Student: The target is BolA-like protein 3, with this sequence: MSWVIRLLRKSGILLLSRTRNFASGTDGEIKITQILKEKFPLASSVKVVDISGGCGAMYEIHIESEEFKEKKIVQQHQMINQALENEIKDMHGLRIFTSVPKR

The starting design is a 75-residue minibinder: MSIEVGNYRAYFDALELPIPAKDGSWFELYAYAKRDGSDEEIPGGSIVMKFKSRAEALRAAERMAREFLLRLVAQ

Where do they meet?

Tutor: Binder strand 4 pairs with a target strand, with backbone hydrogen bonds from Ser46 and Val48 to target Ile96 and Leu94. Strand 3 and nearby loops cover the target's helical face, from Ile73 to Ile88, while helix 1 and strand 4 reach its N-terminal segment. All structures and binding effects here are predicted by computation, not measured.

Student: What does the mutation F51M do?

Tutor: It is predicted to be harmless, but no improvement, so the starting design remains the baseline. Phe51 on strand 4 rests against target Leu7. Methionine gives that up, and Ile47 and Met49 also release the target's N-terminal segment, suggesting these contacts matter little.

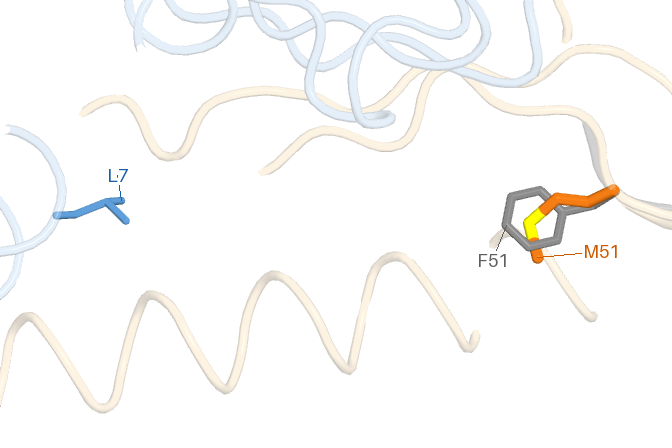
F51M beside target Leu7, with the old side chain gray, the new one orange and the target residue blue. These views use one predicted model apiece and draw its polar contacts as dashes; the text follows the consensus of the predictions, so the two can differ.

Student: And R63K with R71K?

Tutor: The pair is predicted to be tolerated, leaving the baseline unchanged. In helix 1, Arg63 lies against target Trp3 and Arg71 grazes target Met1. The lysines keep the charge but make no lasting contact.

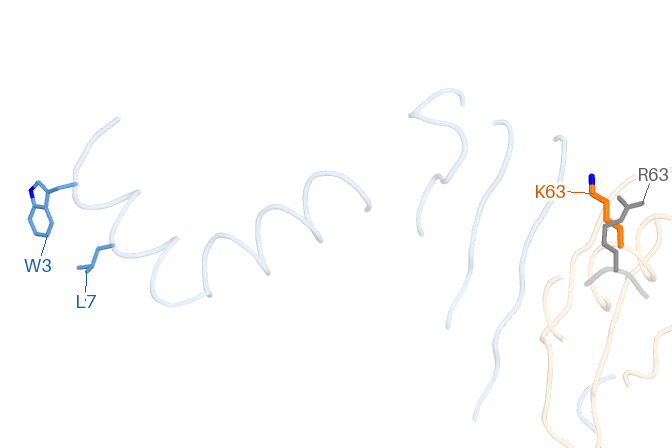
R63K with target Trp3 and Leu7.

Student: What about I47K, A60K, E67Q and R71G?

Tutor: This candidate is computed to be unfavorable, with no reliable placement on the target. In the baseline, Ile47 on strand 4 contacts target Trp3, Val4 and Arg95. In helix 1, Glu67 hydrogen-bonds to target Trp3, while Ala60 and Arg71 make only glancing contact. Lys47 might be repelled by target Arg95, but no mutation is isolated.

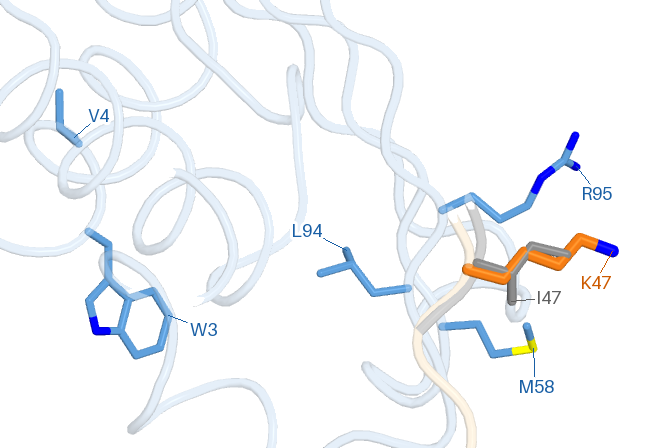
I47K among target Trp3, Val4, Met58, Leu94 and Arg95.

Student: How do E28M, P43H, G45P and L70E fare?

Tutor: They give a large predicted gain and form the new baseline. On strand 3, Glu28 hydrogen-bonds to target His77 and Asn81, whereas Met28 lies against target Val74 and His77, a surface that may prefer a flexible nonpolar chain. In the loop, His43 keeps proline's contact with target Ile73, and Pro45 grazes target Ile96. Helix position 70 has no steady contact either way, and Met64 and Glu67 stop packing against target Trp3. Credit belongs to the set.

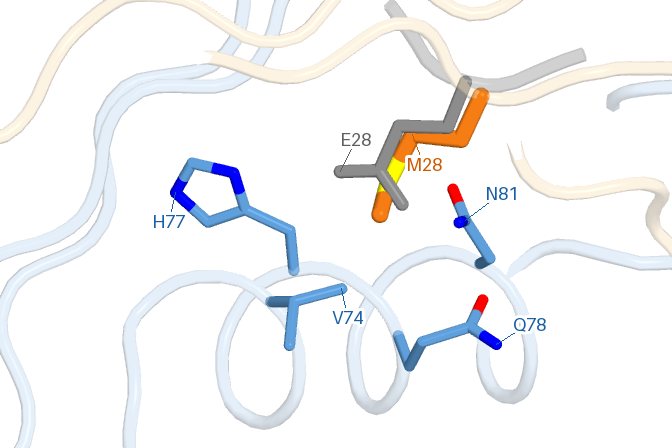
E28M with target Val74, His77, Gln78 and Asn81.

Student: What follows from P20D and K50Y?

Tutor: A predicted loss. Before and after, loop position 20 only brushes target Lys89, and strand position 50 target His92. Elsewhere, Ile19 loses target Lys89, and Glu41 its salt bridge to target Lys72. Removing proline may loosen the loop carrying Ile19.

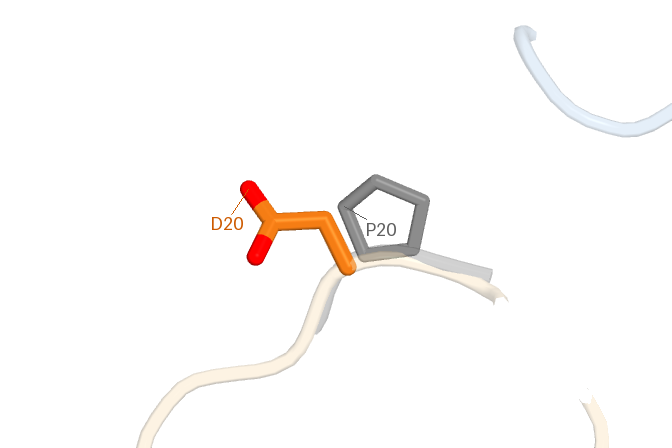
P20D, with the old binder laid onto the new pose.

Student: And P20Q, W26M, S46I and K50H?

Tutor: They are predicted to be severely damaging, and no dependable complex emerges. Positions 20 and 50 are peripheral, but the baseline's Trp26 spreads from strand 3 over target Ile88, Lys89 and His92, and Ser46 hydrogen-bonds to target His77. Losing the broad ring or the small hydroxyl could explain it.

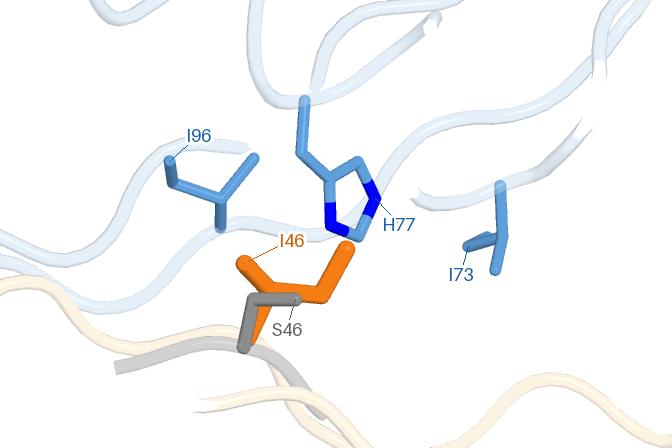
S46I laid onto the earlier pose, with target Ile73, His77 and Ile96.

Student: What happens with E41P and S46H?

Tutor: The pair is computed to be strongly unfavorable. His46 keeps the hydrogen bonds to target His77 and Ile96 and adds contact with target Ile73, while Pro41 removes the loop's salt bridge to target Lys72. The lost charge pair or crowding at position 46 may be responsible.

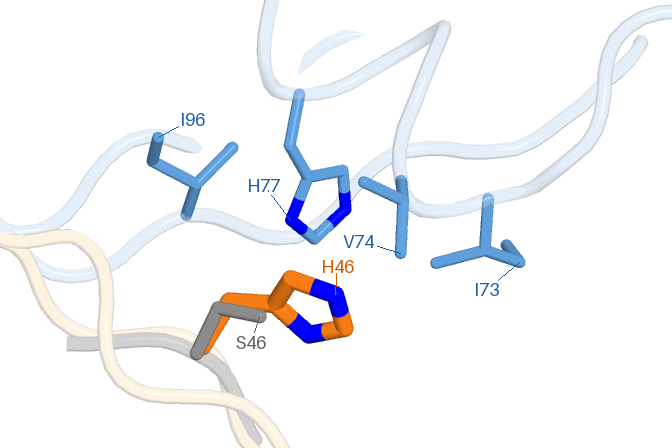
S46H with target Ile73, Val74, His77 and Ile96, the old binder laid onto the new pose.

Student: How about L15F with V48I?

Tutor: That is a large predicted loss. On strand 2, Phe15 adds target Val74 to leucine's contact with target Gln78. Ile48 keeps target Leu94 and also reaches target Asn81 and Ile88, while Ile19 loses target Lys89. Extra contacts need not mean a better fit, and the added bulk may strain this one.

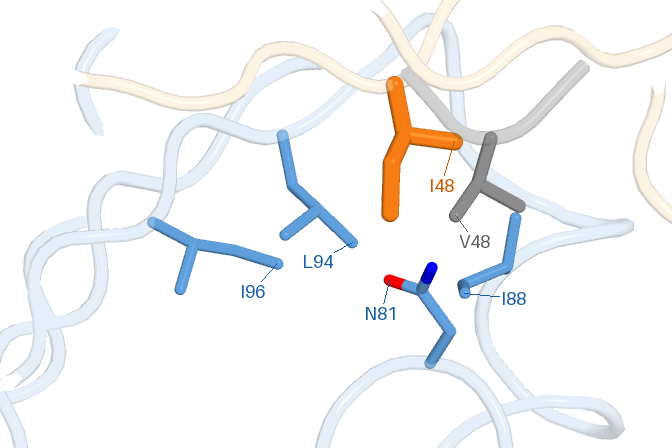
V48I among target Asn81, Ile88, Leu94 and Ile96.

Student: What do E4R and A14V do?

Tutor: They are predicted to be advantageous and join the baseline. Neither position, on strands 1 and 2, holds the target before or after, and Val48 loses its packing against target Leu94. The contacts do not explain the gain, though valine generally suits strands.

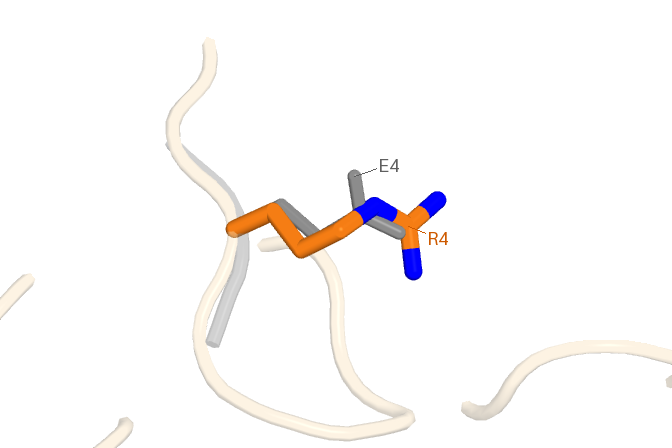
E4R, with the old binder laid onto the new pose.

Student: And V73I in the binder's helix?

Tutor: It is computed to be neutral and is not kept. Neither side chain makes steady contact with the target.

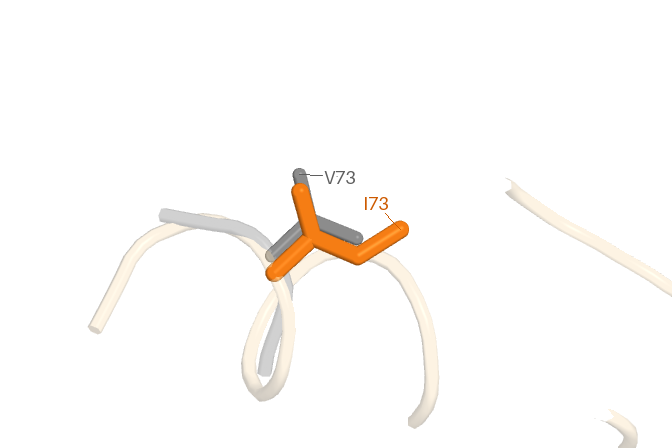
V73I on the binder.

Student: What about H43E, S46N, I47Y and V48L?

Tutor: Together they are predicted to be very harmful, leaving the binder's placement uncertain. They replace the loop residue facing target Ile73 and the strand stretch facing target His77 and Leu94 to Ile96. Three larger side chains in a row may obstruct strand pairing.

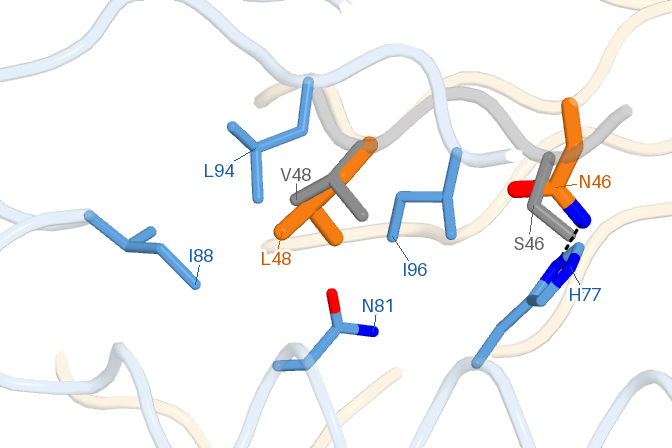
V48L and S46N with target His77, Asn81, Ile88, Leu94 and Ile96.

Student: How do I19F and M28V compare?

Tutor: They bring a large predicted loss, without a trustworthy arrangement to inspect. In the baseline, Ile19 fits against target Ile88 and Lys89, and Met28 against target Val74 and His77. Phenylalanine may be too bulky, valine too short, or both.

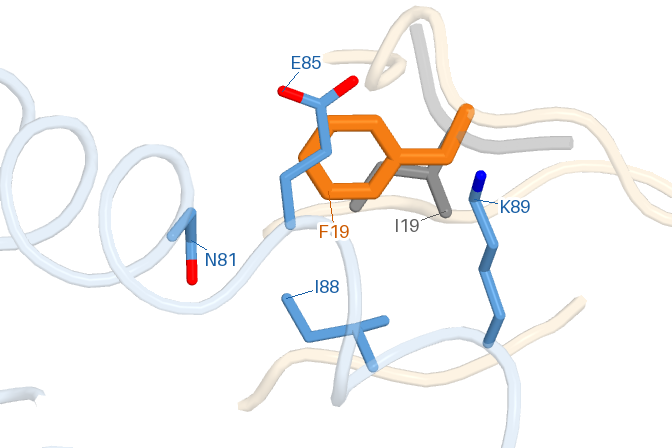
I19F near target Asn81, Glu85, Ile88 and Lys89.

Student: And L17A, E41L, I47V and E67R?

Tutor: This candidate is computed to be highly unfavorable. Ile47 rests on target Arg95, which the shorter valine only skims. Loop positions 17 and 41 lose faint contacts, the former with target Gln78 and Asn81, the latter with target Lys72. Position 67 has no steady contact either way. Thinner packing is a plausible cause.

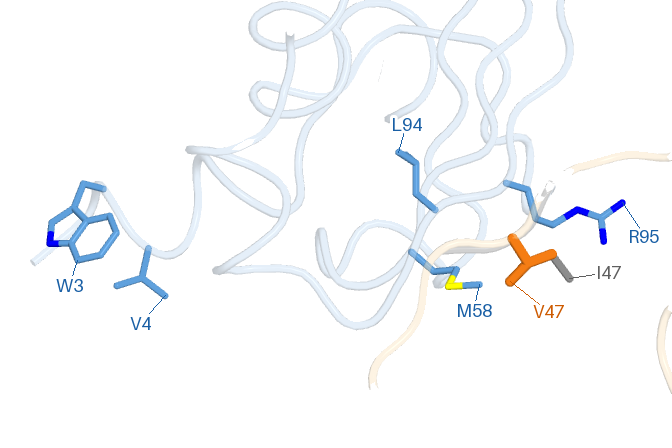
I47V with target Trp3, Val4, Met58, Leu94 and Arg95.

Student: What comes of S46V with V48L?

Tutor: A large predicted loss. Both backbone hydrogen bonds survive, but Val46 cannot make serine's bond to target His77. Leu48 reaches target Asn81 and Ile88, as Ile48 does, and Trp26 loses target Lys89. Both positions seem to prefer their smaller residues, though neither is changed alone.

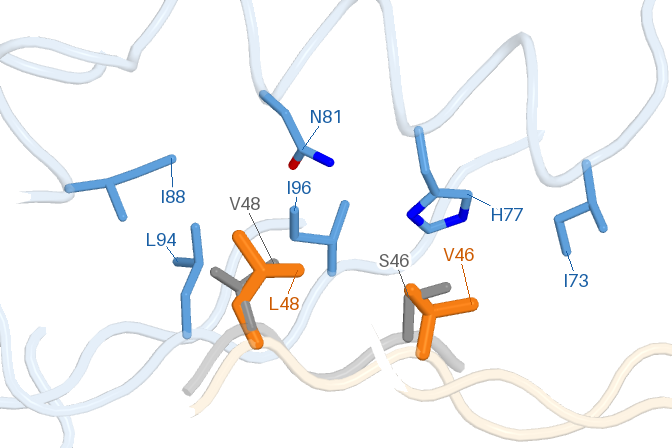
V48L and S46V with target Ile73, His77, Asn81, Ile88, Leu94 and Ile96.

Student: And M28R?

Tutor: It is predicted to be severely damaging by itself, and no credible complex forms. Methionine's patch on target Val74 and His77 probably cannot accommodate a long, positively charged side chain.

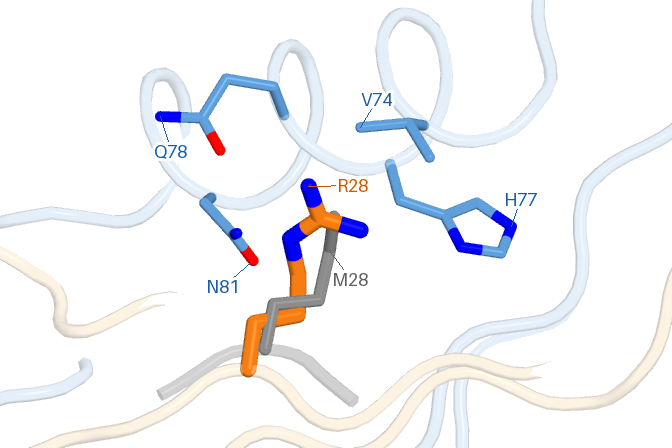
M28R facing target Val74, His77, Gln78 and Asn81.

Student: What about I19K and I47L?

Tutor: They are predicted to be harmful. Lys19 keeps target Ile88 but loses target Lys89, perhaps through charge repulsion, and Trp26 loses that lysine too. Leu47 retains target Arg95 and adds target Trp3 and Met58, without rescuing the pair.

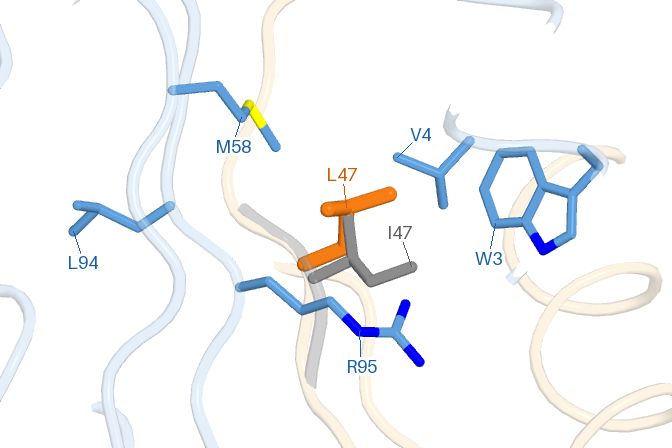
I47L among target Trp3, Val4, Met58, Leu94 and Arg95.

Student: What does A31F do?

Tutor: It is predicted to be helpful and enters the baseline. Ala31 on strand 3 grazes target Ile73, while Phe31 has no steady target contact. However, Met28 gains target Gln78 and Val48 packs against target Leu94 again, so the ring may act indirectly by settling the binder's sheet.

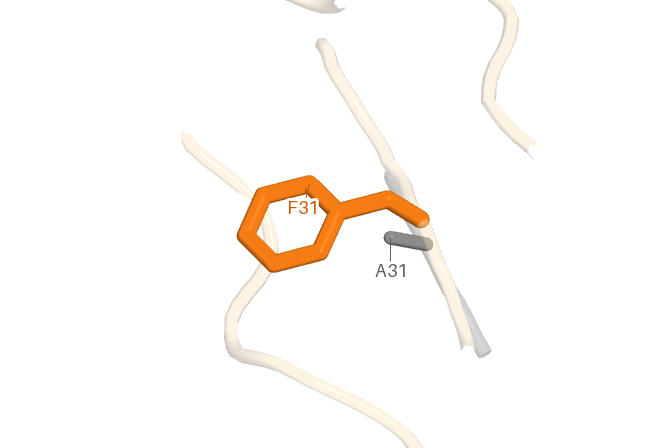
A31F on the binder.

Student: Which design is best overall?

Tutor: The one carrying E4R, A14V, E28M, A31F, P43H, G45P and L70E, a large predicted gain over the start, with a confidently modelled interface: MSIRVGNYRAYFDVLELPIPAKDGSWFMLYFYAKRDGSDEEIHGPSIVMKFKSRAEALRAAERMAREFLERLVAQ

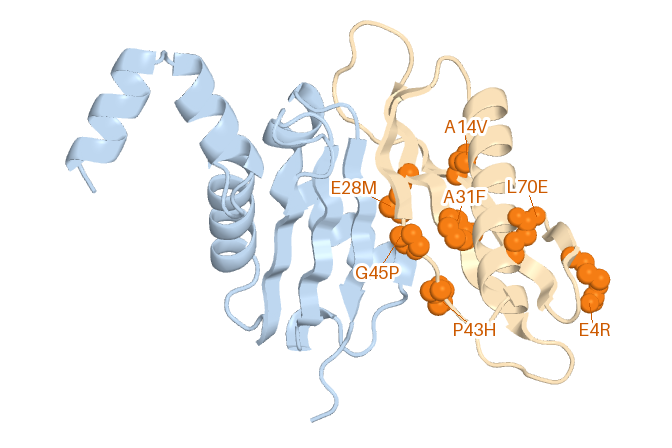
The final complex, with the target pale blue, the binder pale orange and the changed side chains as orange spheres.

Student: So what does this target want from a binder?

Tutor: The predictions favor a strand paired with target Leu94 and Ile96, carrying a small hydrogen-bonding Ser46 for target His77, Ile47 against target Arg95, and a compact Val48. They favor flexible, nonpolar Met28 on target Val74, His77 and Gln78, with aliphatic Ile19 and aromatic Trp26 over target Ile88 and Lys89. Binder Leu15, Tyr30, His43 and Pro45 complete the surface, and positions outside it can help too.

They disfavor arginine at 28 and, on evidence from combined mutations, extra bulk at 46 or 48, lysine or phenylalanine at 19, and smaller side chains at 26, 28 or 47. Contacts with the target's N-terminal segment appear dispensable.